Reading a nanobody interface on a Listeria phage protein

The surface covered by this nanobody belonged to a phage protein from Listeria. It comprised a helix near the amino terminus, a second helix running into a partly hydrophobic loop, and a turn between helices near the carboxyl terminus.

Target sequence: MDHNSETIRRFREQLKASRLAYRKHVLRIAHMSDNVARVEAQEKLEGMEETNKELQESYLLATIAEEEDILFGMNSNFDDLLLMQLRNKYELSGRQLAQLFGVASDVVYQRIKCVEGGKA

Starting nanobody: QVQLVESGGGLVQAGGSLRLSCVVSGSISGINRMGWYRQAPGKQRELVAAINSIGITKYVDSVKGRFTISKDNAKKTVYLQMNSLKPEDTADYFCNLGYSGGGSVEVWGQGTQVTVSS

Predicted starting complex, target first:
């Protein structure tokens, strides 16, 4: 298994484990009678939810990078057509597209602005 | 201001190995891509290997399975492990960084020469 497949597999397993831990913690909170302990456990639950969102985003972007064979930086396949196709296909934000192509966010926003405004 | 210094190049026989290093001076915060490029005489500079902030690596087809990009954040160093070297790998090798912040400019090092004799 090559490095990228192992990286994607690792994200998938981490996400599964994190989601399971989240569900177990929800059930634990449901059986708590101590108000102070319950408040502390609920704060931990919020942290776990944020971790899940981060892992889900990392898994998504890693999968897209590999599936679409995205090259990074100079001589990347970063062009207007691919950028807009990926934006629409995966409903990605400018920040996510910048992360995917390894470029500054301003570059992505400027390219989108030019494409959408270039029919003046 | 960030500066890059490549090292580890040299003369090696075909089938041999080299490990290139790229030391970063300055902050590595906000780096969303690290890459190695090469340029042979009379040719355009081409990507060899890159790693993004998510940990996905990409390689040009001619080096897949032979070269490995890696990083050591504690040492602020990006490596290129080159195994099973071929004469066509002969080139000047350059390290490059990309930043996620607005207005950022790609940063390049001075290069390190790799010569592979048959």
């Amino acid at each position: 298994m090559d490095h990228n497949s192992e990286t994607i597999r690792r994200f998938r397993e981490q996400l599964k484990a994190s989601r399971l831990a989240y569900r177990k913690h929800v059930l634990r909170i449901a059986h708590m009678s101590d108000n102070v302990a319950r408040v502390e456990a609920q704060e931990k639950l919020e942290g776990m939810e944020e971790t899940n969102k981060e892992l889900q985003e990392s898994y998504l972007l890693a999968t897209i990078a590999e599936e679409e064979d995205i090259l990074f930086g100079m001589n990347s396949n970063f062009d207007d057509l691919l950028l807009m196709q990926l934006r629409n296909k995966y409903e990605l934000s400018g920040r996510q597209l910048a992360q995917l192509f390894g470029v500054a966010s301003d570059v992505v926003y400027q390219r989108i602005k030019c494409v959408e405004g270039g029919k003046a | 201001q960030v500066q890059l210094v490549e090292s580890g190049g040299g003369l090696v026989q075909a089938g041999g190995s080299l490990r290139l290093s790229c030391v970063v001076s300055g902050s590595i915060s906000g780096i969303n891509r690290m890459g190695w490029y090469r340029q042979a005489p009379g040719k355009q500079r081409e990507l060899v290997a890159a790693i993004n902030s998510i940990g996905i690596t990409k390689y040009v087809d001619s080096v897949k399975g032979r070269f490995t990009i890696s990083k050591d954040n504690a040492k602020k160093t990006v490596y290129l492990q080159m195994n099973s070297l071929k004469p066509e790998d002969t080139a000047d090798y350059f390290c490059n960084l990309g930043y996620s912040g607005g207005g950022s400019v790609e940063v390049w090092g001075q290069g390190t020469q790799v010569t592979v004799s048959s």

Residues were numbered sequentially along each chain, without an antibody numbering scheme. Every structure and effect described here was a model's prediction, and none was tested by experiment. Each step introduced one or two mutations into the parent sequence, meaning the best design up to that point, and was compared with it.

Step 1, I56H in the nanobody's CDR2 loop, was predicted to be severely damaging. The isoleucine had rested against target residues N4, T7, I8, A62 and F72, where the two helices and the loop came together. With histidine, no reliable binding mode emerged. A flat, polar ring probably suited this largely nonpolar site less well than an aliphatic chain.

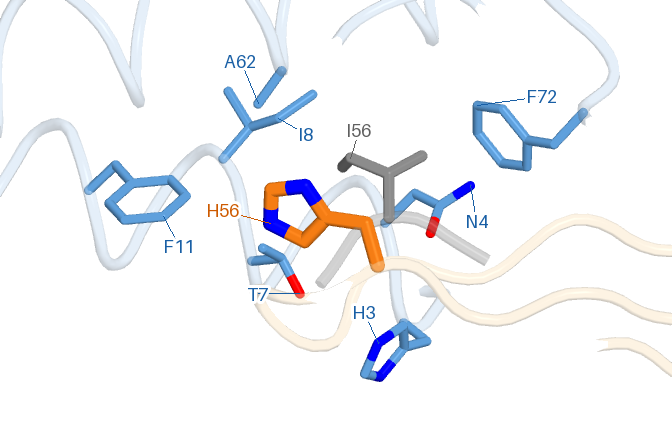
I56H overlaid on the earlier pose near target N4, T7, I8, A62 and F72, with the old side chain gray, the new one orange and target residues blue. Dashes in these pictures mark polar contacts in a single prediction; some don't hold up in repeat predictions, and the text doesn't count them.

Step 2 combined I56S with S100A in CDR3, and was also predicted to be severely damaging. The complex could not be modelled with confidence. Serine offered little to replace the hydrophobic bulk of isoleucine, whereas binder S100 had only grazed target A104. Position 56 was thus the likelier cause, although the pair did not separate the two.

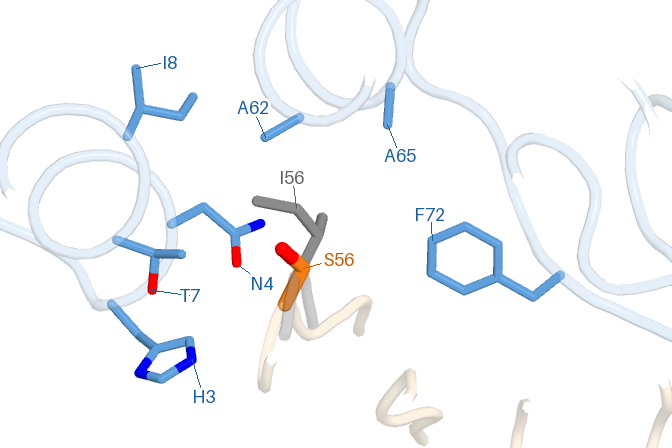
I56S overlaid on the earlier pose, with target N4, T7, I8, A62 and F72.

In step 3, R33D in CDR1 and G55S in CDR2 were together predicted to be highly damaging. Binder R33 had lain against target F72 and G73 and hydrogen-bonded to the backbone of G102, while binder G55 had bonded through its backbone to target H3. The variant had no dependable placement. Reversing a charge or restricting a flexible glycine could each have been responsible.

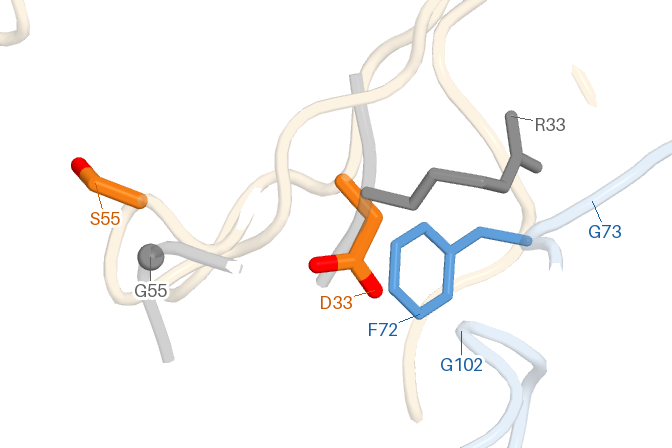
R33D and G55S overlaid on the earlier pose, with target F72, G73 and G102.

Step 4 paired R33K with G103I in CDR3, a combination predicted to be severely damaging. Lysine preserved the positive charge, yet the model again found no convincing arrangement. Binder G103 had made a backbone hydrogen bond to target D106, and a branched side chain may have disfavored that loop conformation. Neither mutation could be blamed individually.

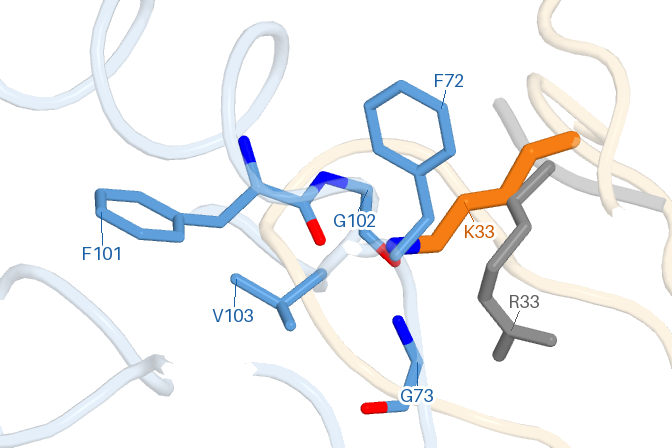
R33K overlaid on the earlier pose, with target F72, G73 and G102.

I56F, in step 5, was predicted to be very damaging. Phenylalanine was hydrophobic like isoleucine, but no trustworthy complex replaced the original packing against the target helices and F72. Taken with the histidine result, this suggested that shape mattered and that a rigid ring fitted the site poorly.

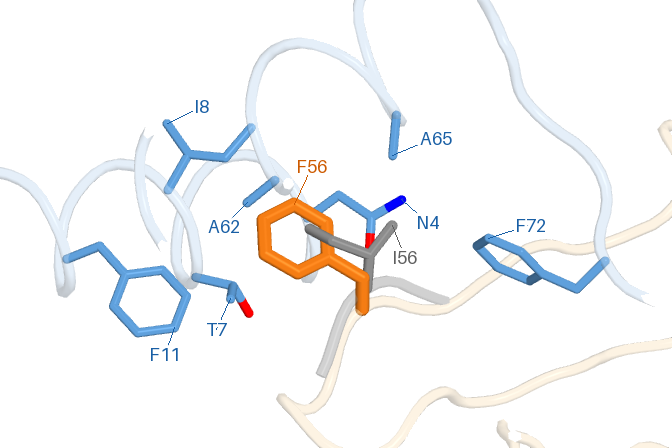
I56F overlaid on the earlier pose, among target N4, T7, I8, F11, A62 and F72.

Step 6 introduced K58W in CDR2 and was predicted to be severely damaging. The lysine had formed salt bridges with target E66 and D69, hydrogen-bonded to the backbone of A65, and stretched along D69 through F72. Tryptophan left the binding mode uncertain, plausibly because it brought bulk and no positive charge to an acidic stretch.

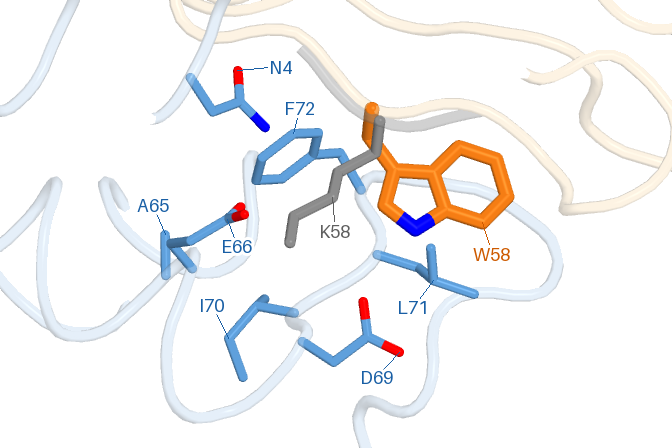
K58W overlaid on the earlier pose, beside target A65, E66, D69 and F72.

In step 7, S100V was predicted to be tolerated, with little net change. Where serine had brushed target A104, valine made a backbone-to-backbone hydrogen bond with S105. Meanwhile binder A50 lost its packing on target F72, and binder K58 its packing on D69 and I70. Gain and loss may have cancelled, and the parent sequence was retained.

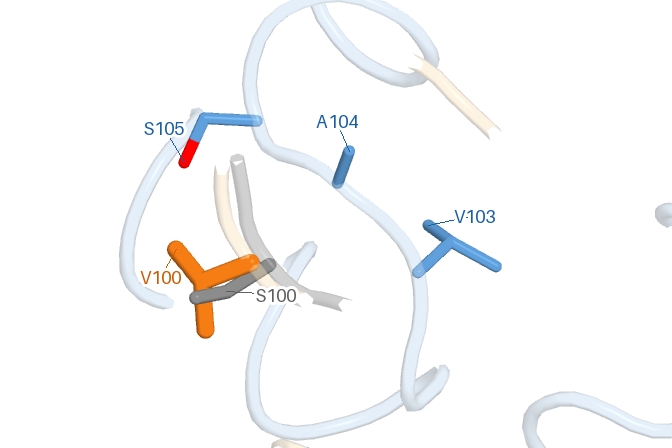
S100V with target V103, A104 and S105.

Step 8, N52L in CDR2, was predicted to be strongly advantageous. Asparagine had touched target F72, and leucine contacted both F72 and L100. Replacing a polar amide between two hydrophobic side chains probably improved nonpolar burial. Nearby, framework residue L47 gained contact with target F72, and binder I56 traded F72 for A65. Binder K58 gave up its E66 salt bridge and D69 packing but bonded to the target backbone at E68. This variant became the parent sequence.

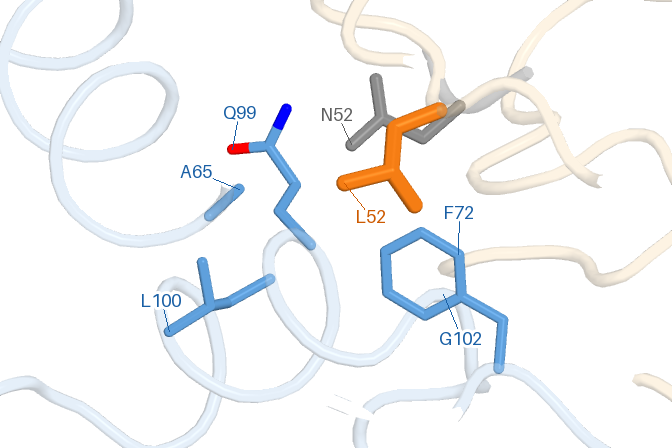
N52L with target A65, F72 and L100.

Step 9 joined N32D in CDR1 to S100G, and the pair was predicted to be severely damaging. Binder N32 had hydrogen-bonded to the target backbone at A98 and V103 and packed against G102, but aspartate merely skimmed Q99. Binder S100, by now hydrogen-bonded to target S105, gave way to a glycine that only brushed A104 and S105. Both positions lost bonds, so either could have contributed.

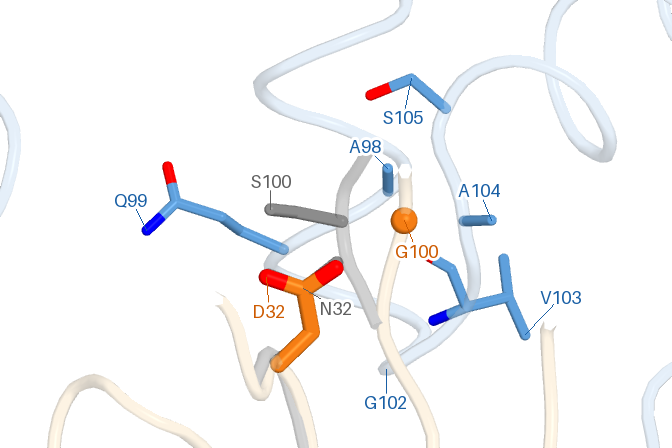
N32D and S100G with target A98, Q99, G102, V103, A104 and S105.

T57E in CDR2, tried in step 10, was predicted to be tolerated, without clear gain. Glutamate kept the packing on target H3 and the backbone hydrogen bond to N4, while the side-chain bond moved from N4 to H3. That looked like an even exchange, and threonine stayed.

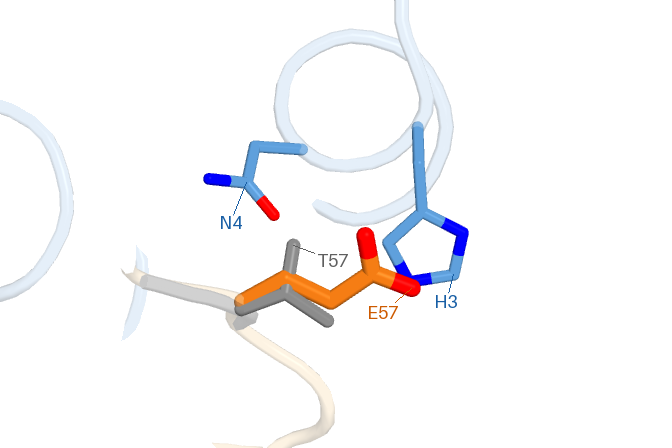
T57E beside target H3 and N4.

In step 11, R33G was predicted to be advantageous. Arginine had packed against target G102 and bonded to its backbone, whereas glycine scarcely reached it. Binder N32 exchanged its hydrogen bond to target A98 for packing, binder K58 left F72, and binder S100 lost a backbone bond to S105. These contacts did not explain the gain, though glycine may have relieved crowding or strain. R33G was carried forward, showing that this parent sequence did not need the arginine.

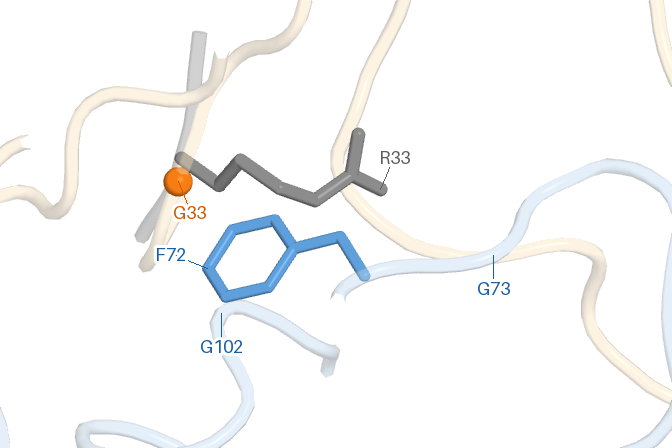
R33G with target F72, G73 and G102.

Step 12 made G98A and Y99N in CDR3, which together were predicted to be advantageous. Binder G98 had made only glancing contacts, but alanine formed a backbone-to-backbone hydrogen bond with target G73. Binder Y99 had lain on target V103 and A104; asparagine kept V103 and bonded to the backbone of L71 and F101, linking two target segments. Framework Y37 and L47 gained contact with target G73 and binder K58 regained F72, although K58 lost its E68 bond and binder L52 left L100. Better pairing with the target backbone probably helped, but neither mutation could take sole credit. Both entered the parent sequence.

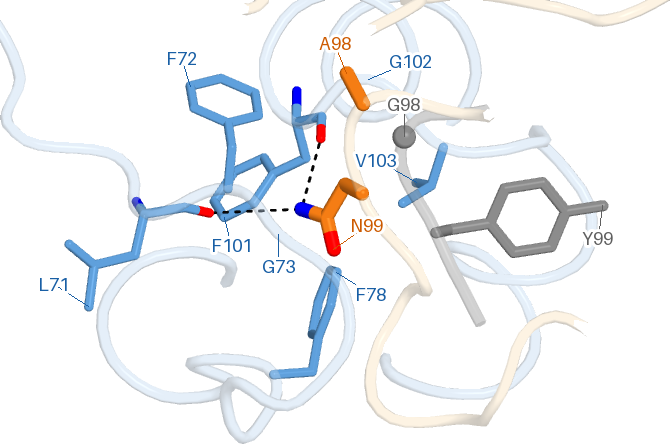
G98A and Y99N with target L71, G73, F101 and V103.

Step 13, T57V, was predicted to be tolerated and essentially neutral. Valine lost the hydroxyl's hydrogen bond to target N4 but kept the backbone bond and the packing on H3. As with glutamate, the main-chain interaction seemed to matter more than side-chain identity. The mutation was not adopted.

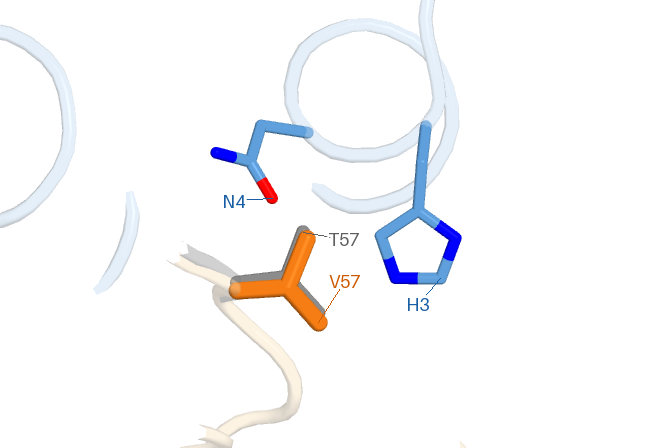
T57V beside target H3 and N4.

N32L, in step 14, was predicted to be damaging. Asparagine had fitted against target A98, Q99 and G102 while bonding to the backbone of V103. Leucine only packed on V103, and binder S100 lost a backbone bond it had formed with target G73. A nonpolar group of similar size apparently could not stand in for the amide.

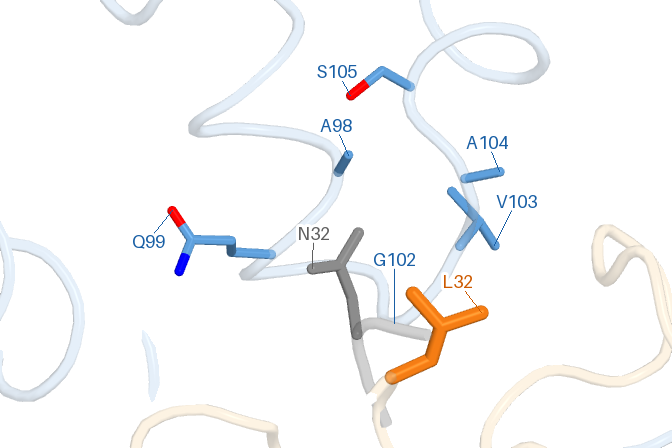
N32L with target A98, Q99, G102 and V103.

Step 15 combined L97V and G101S in CDR3 and was predicted to be damaging. Position 97 had no persistent target contact with either residue. Binder G101 had lightly touched target F78, V103 and V107, while serine made no lasting contact. The bond from binder S100 to target G73 disappeared, and contacts regained by binder A50, L52 and K58 did not compensate. An indirect change in CDR3 shape, from either mutation, was a possible cause.

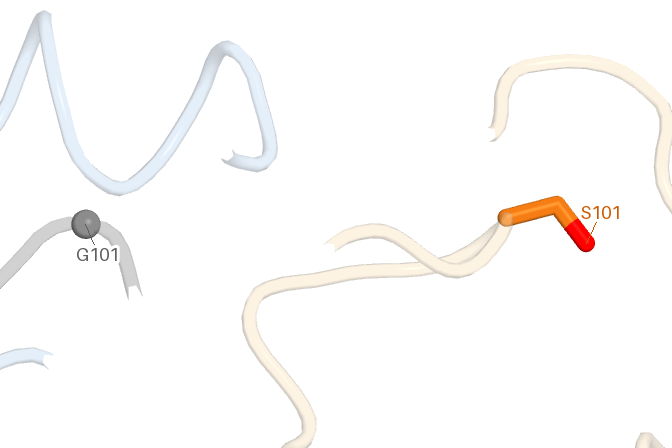
G101S with the old binder overlaid on the new pose, and no target residue near enough to draw.

In step 16, N32D alone was predicted to be severely damaging. Aspartate held none of the asparagine's target contacts, and the nanobody shifted. Binder K58 gained a bond to target E68, but binder Y37 left G73 and M74, and binder N99 lost its bond to L71. Like leucine, charged aspartate could not donate a side-chain hydrogen bond to a backbone carbonyl, and burying its charge probably added a penalty. This mutation might therefore have sufficed to explain step 9.

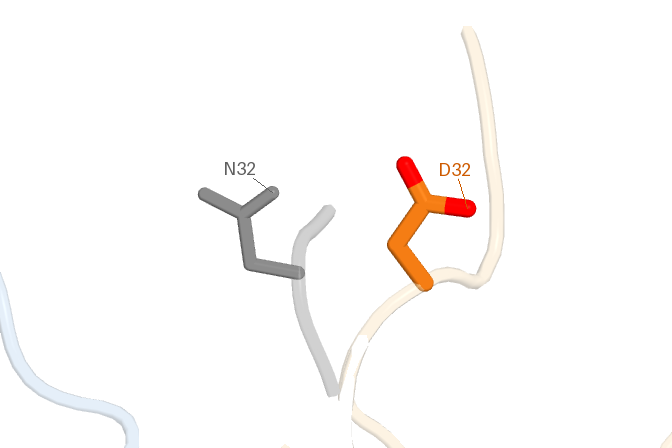
N32D with the old binder overlaid on the new pose, and no target residue within drawing range.

Step 17, I56M, was predicted to be tolerated, leaving the design about level. Methionine kept the contacts with target N4, T7, I8, A62 and A65 and added E66. Binder A50 also regained target F72, and binder K58 its E68 bond. A flexible nonpolar chain could presumably adapt where rings had not, but isoleucine remained in the parent sequence.

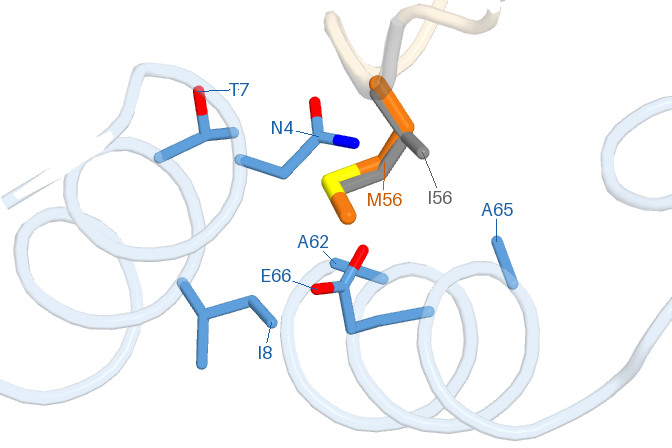
I56M among target N4, T7, I8, A62, A65 and E66.

L52F, in step 18, was predicted to be highly damaging. Phenylalanine still touched target F72 and also reached G102. However, framework Y37 and L47 both lost target G73, and binder I54 exchanged A62 for Q99. The larger ring seemed to displace neighboring contacts, suggesting that the site favored a hydrophobic residue of leucine's size.

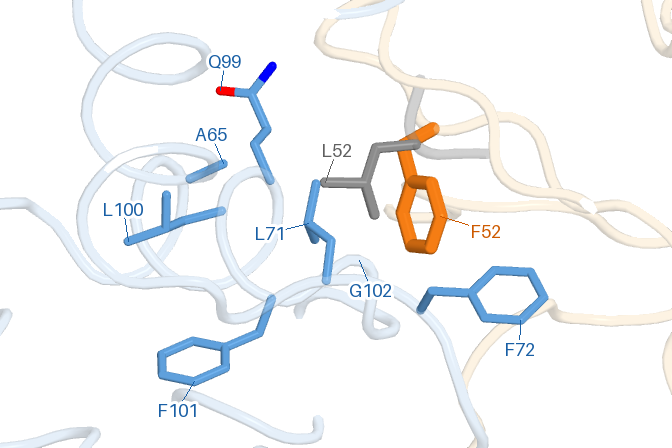
L52F with target F72, Q99, L100 and G102.

Step 19 introduced I54R in CDR2, which was predicted to be severely damaging. Isoleucine had sat against target L61 and A62, and with arginine the model could not settle on a complex. A long, charged side chain was probably ill suited to this nonpolar helix face.

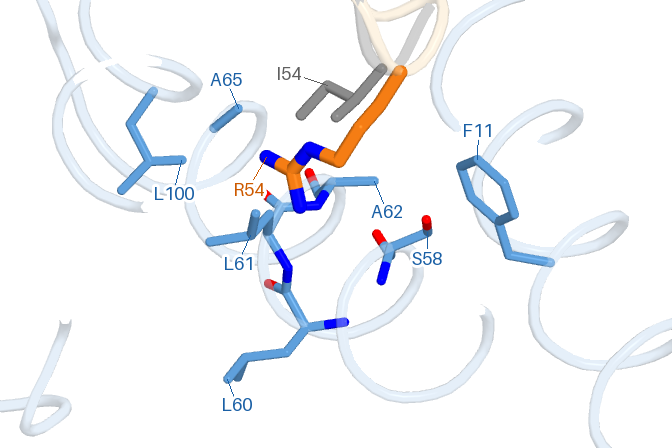
I54R overlaid on the earlier pose, near target F11, L61, A62 and L100.

The best design overall was the parent sequence established in step 12, carrying R33G, N52L, G98A and Y99N. It was predicted to be far better than the starting nanobody, and its interface was modelled with confidence.

Final nanobody: QVQLVESGGGLVQAGGSLRLSCVVSGSISGINGMGWYRQAPGKQRELVAAILSIGITKYVDSVKGRFTISKDNAKKTVYLQMNSLKPEDTADYFCNLANSGGGSVEVWGQGTQVTVSS

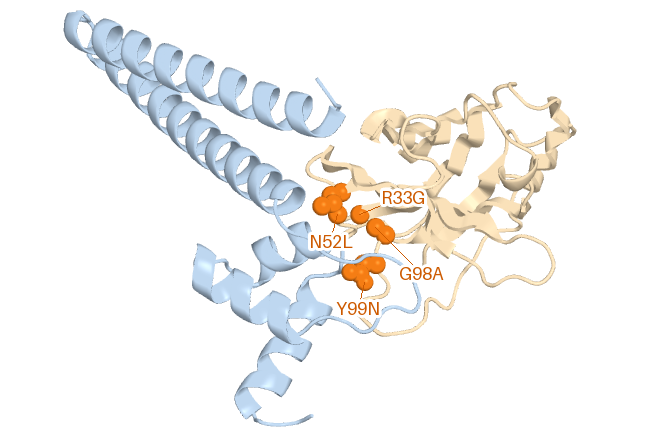
The whole final complex, with the target pale blue, the binder pale orange and side chains differing from the start as orange spheres.

The predictions favored aliphatic side chains in CDR2: leucine at binder position 52 against target F72, isoleucine at 54 against L61 and A62, and isoleucine or methionine at 56 between the helices. They also favored keeping lysine at 58, near the target's A65 backbone and acidic loop. Framework Y37, L47 and W108 completed the packing over target F72 to M74.

Elsewhere, the predictions favored hydrogen bonds to the target backbone, from binder N32 to V103, from binder N99 to L71 and F101, and from the main chain of binder A98 and S100 to G73. Glycine was preferred to arginine at binder position 33, and position 57 accepted varied side chains. The choices to avoid, on these predictions, were rings at 52, 56 and 58, arginine at 54, and aspartate or leucine at 32.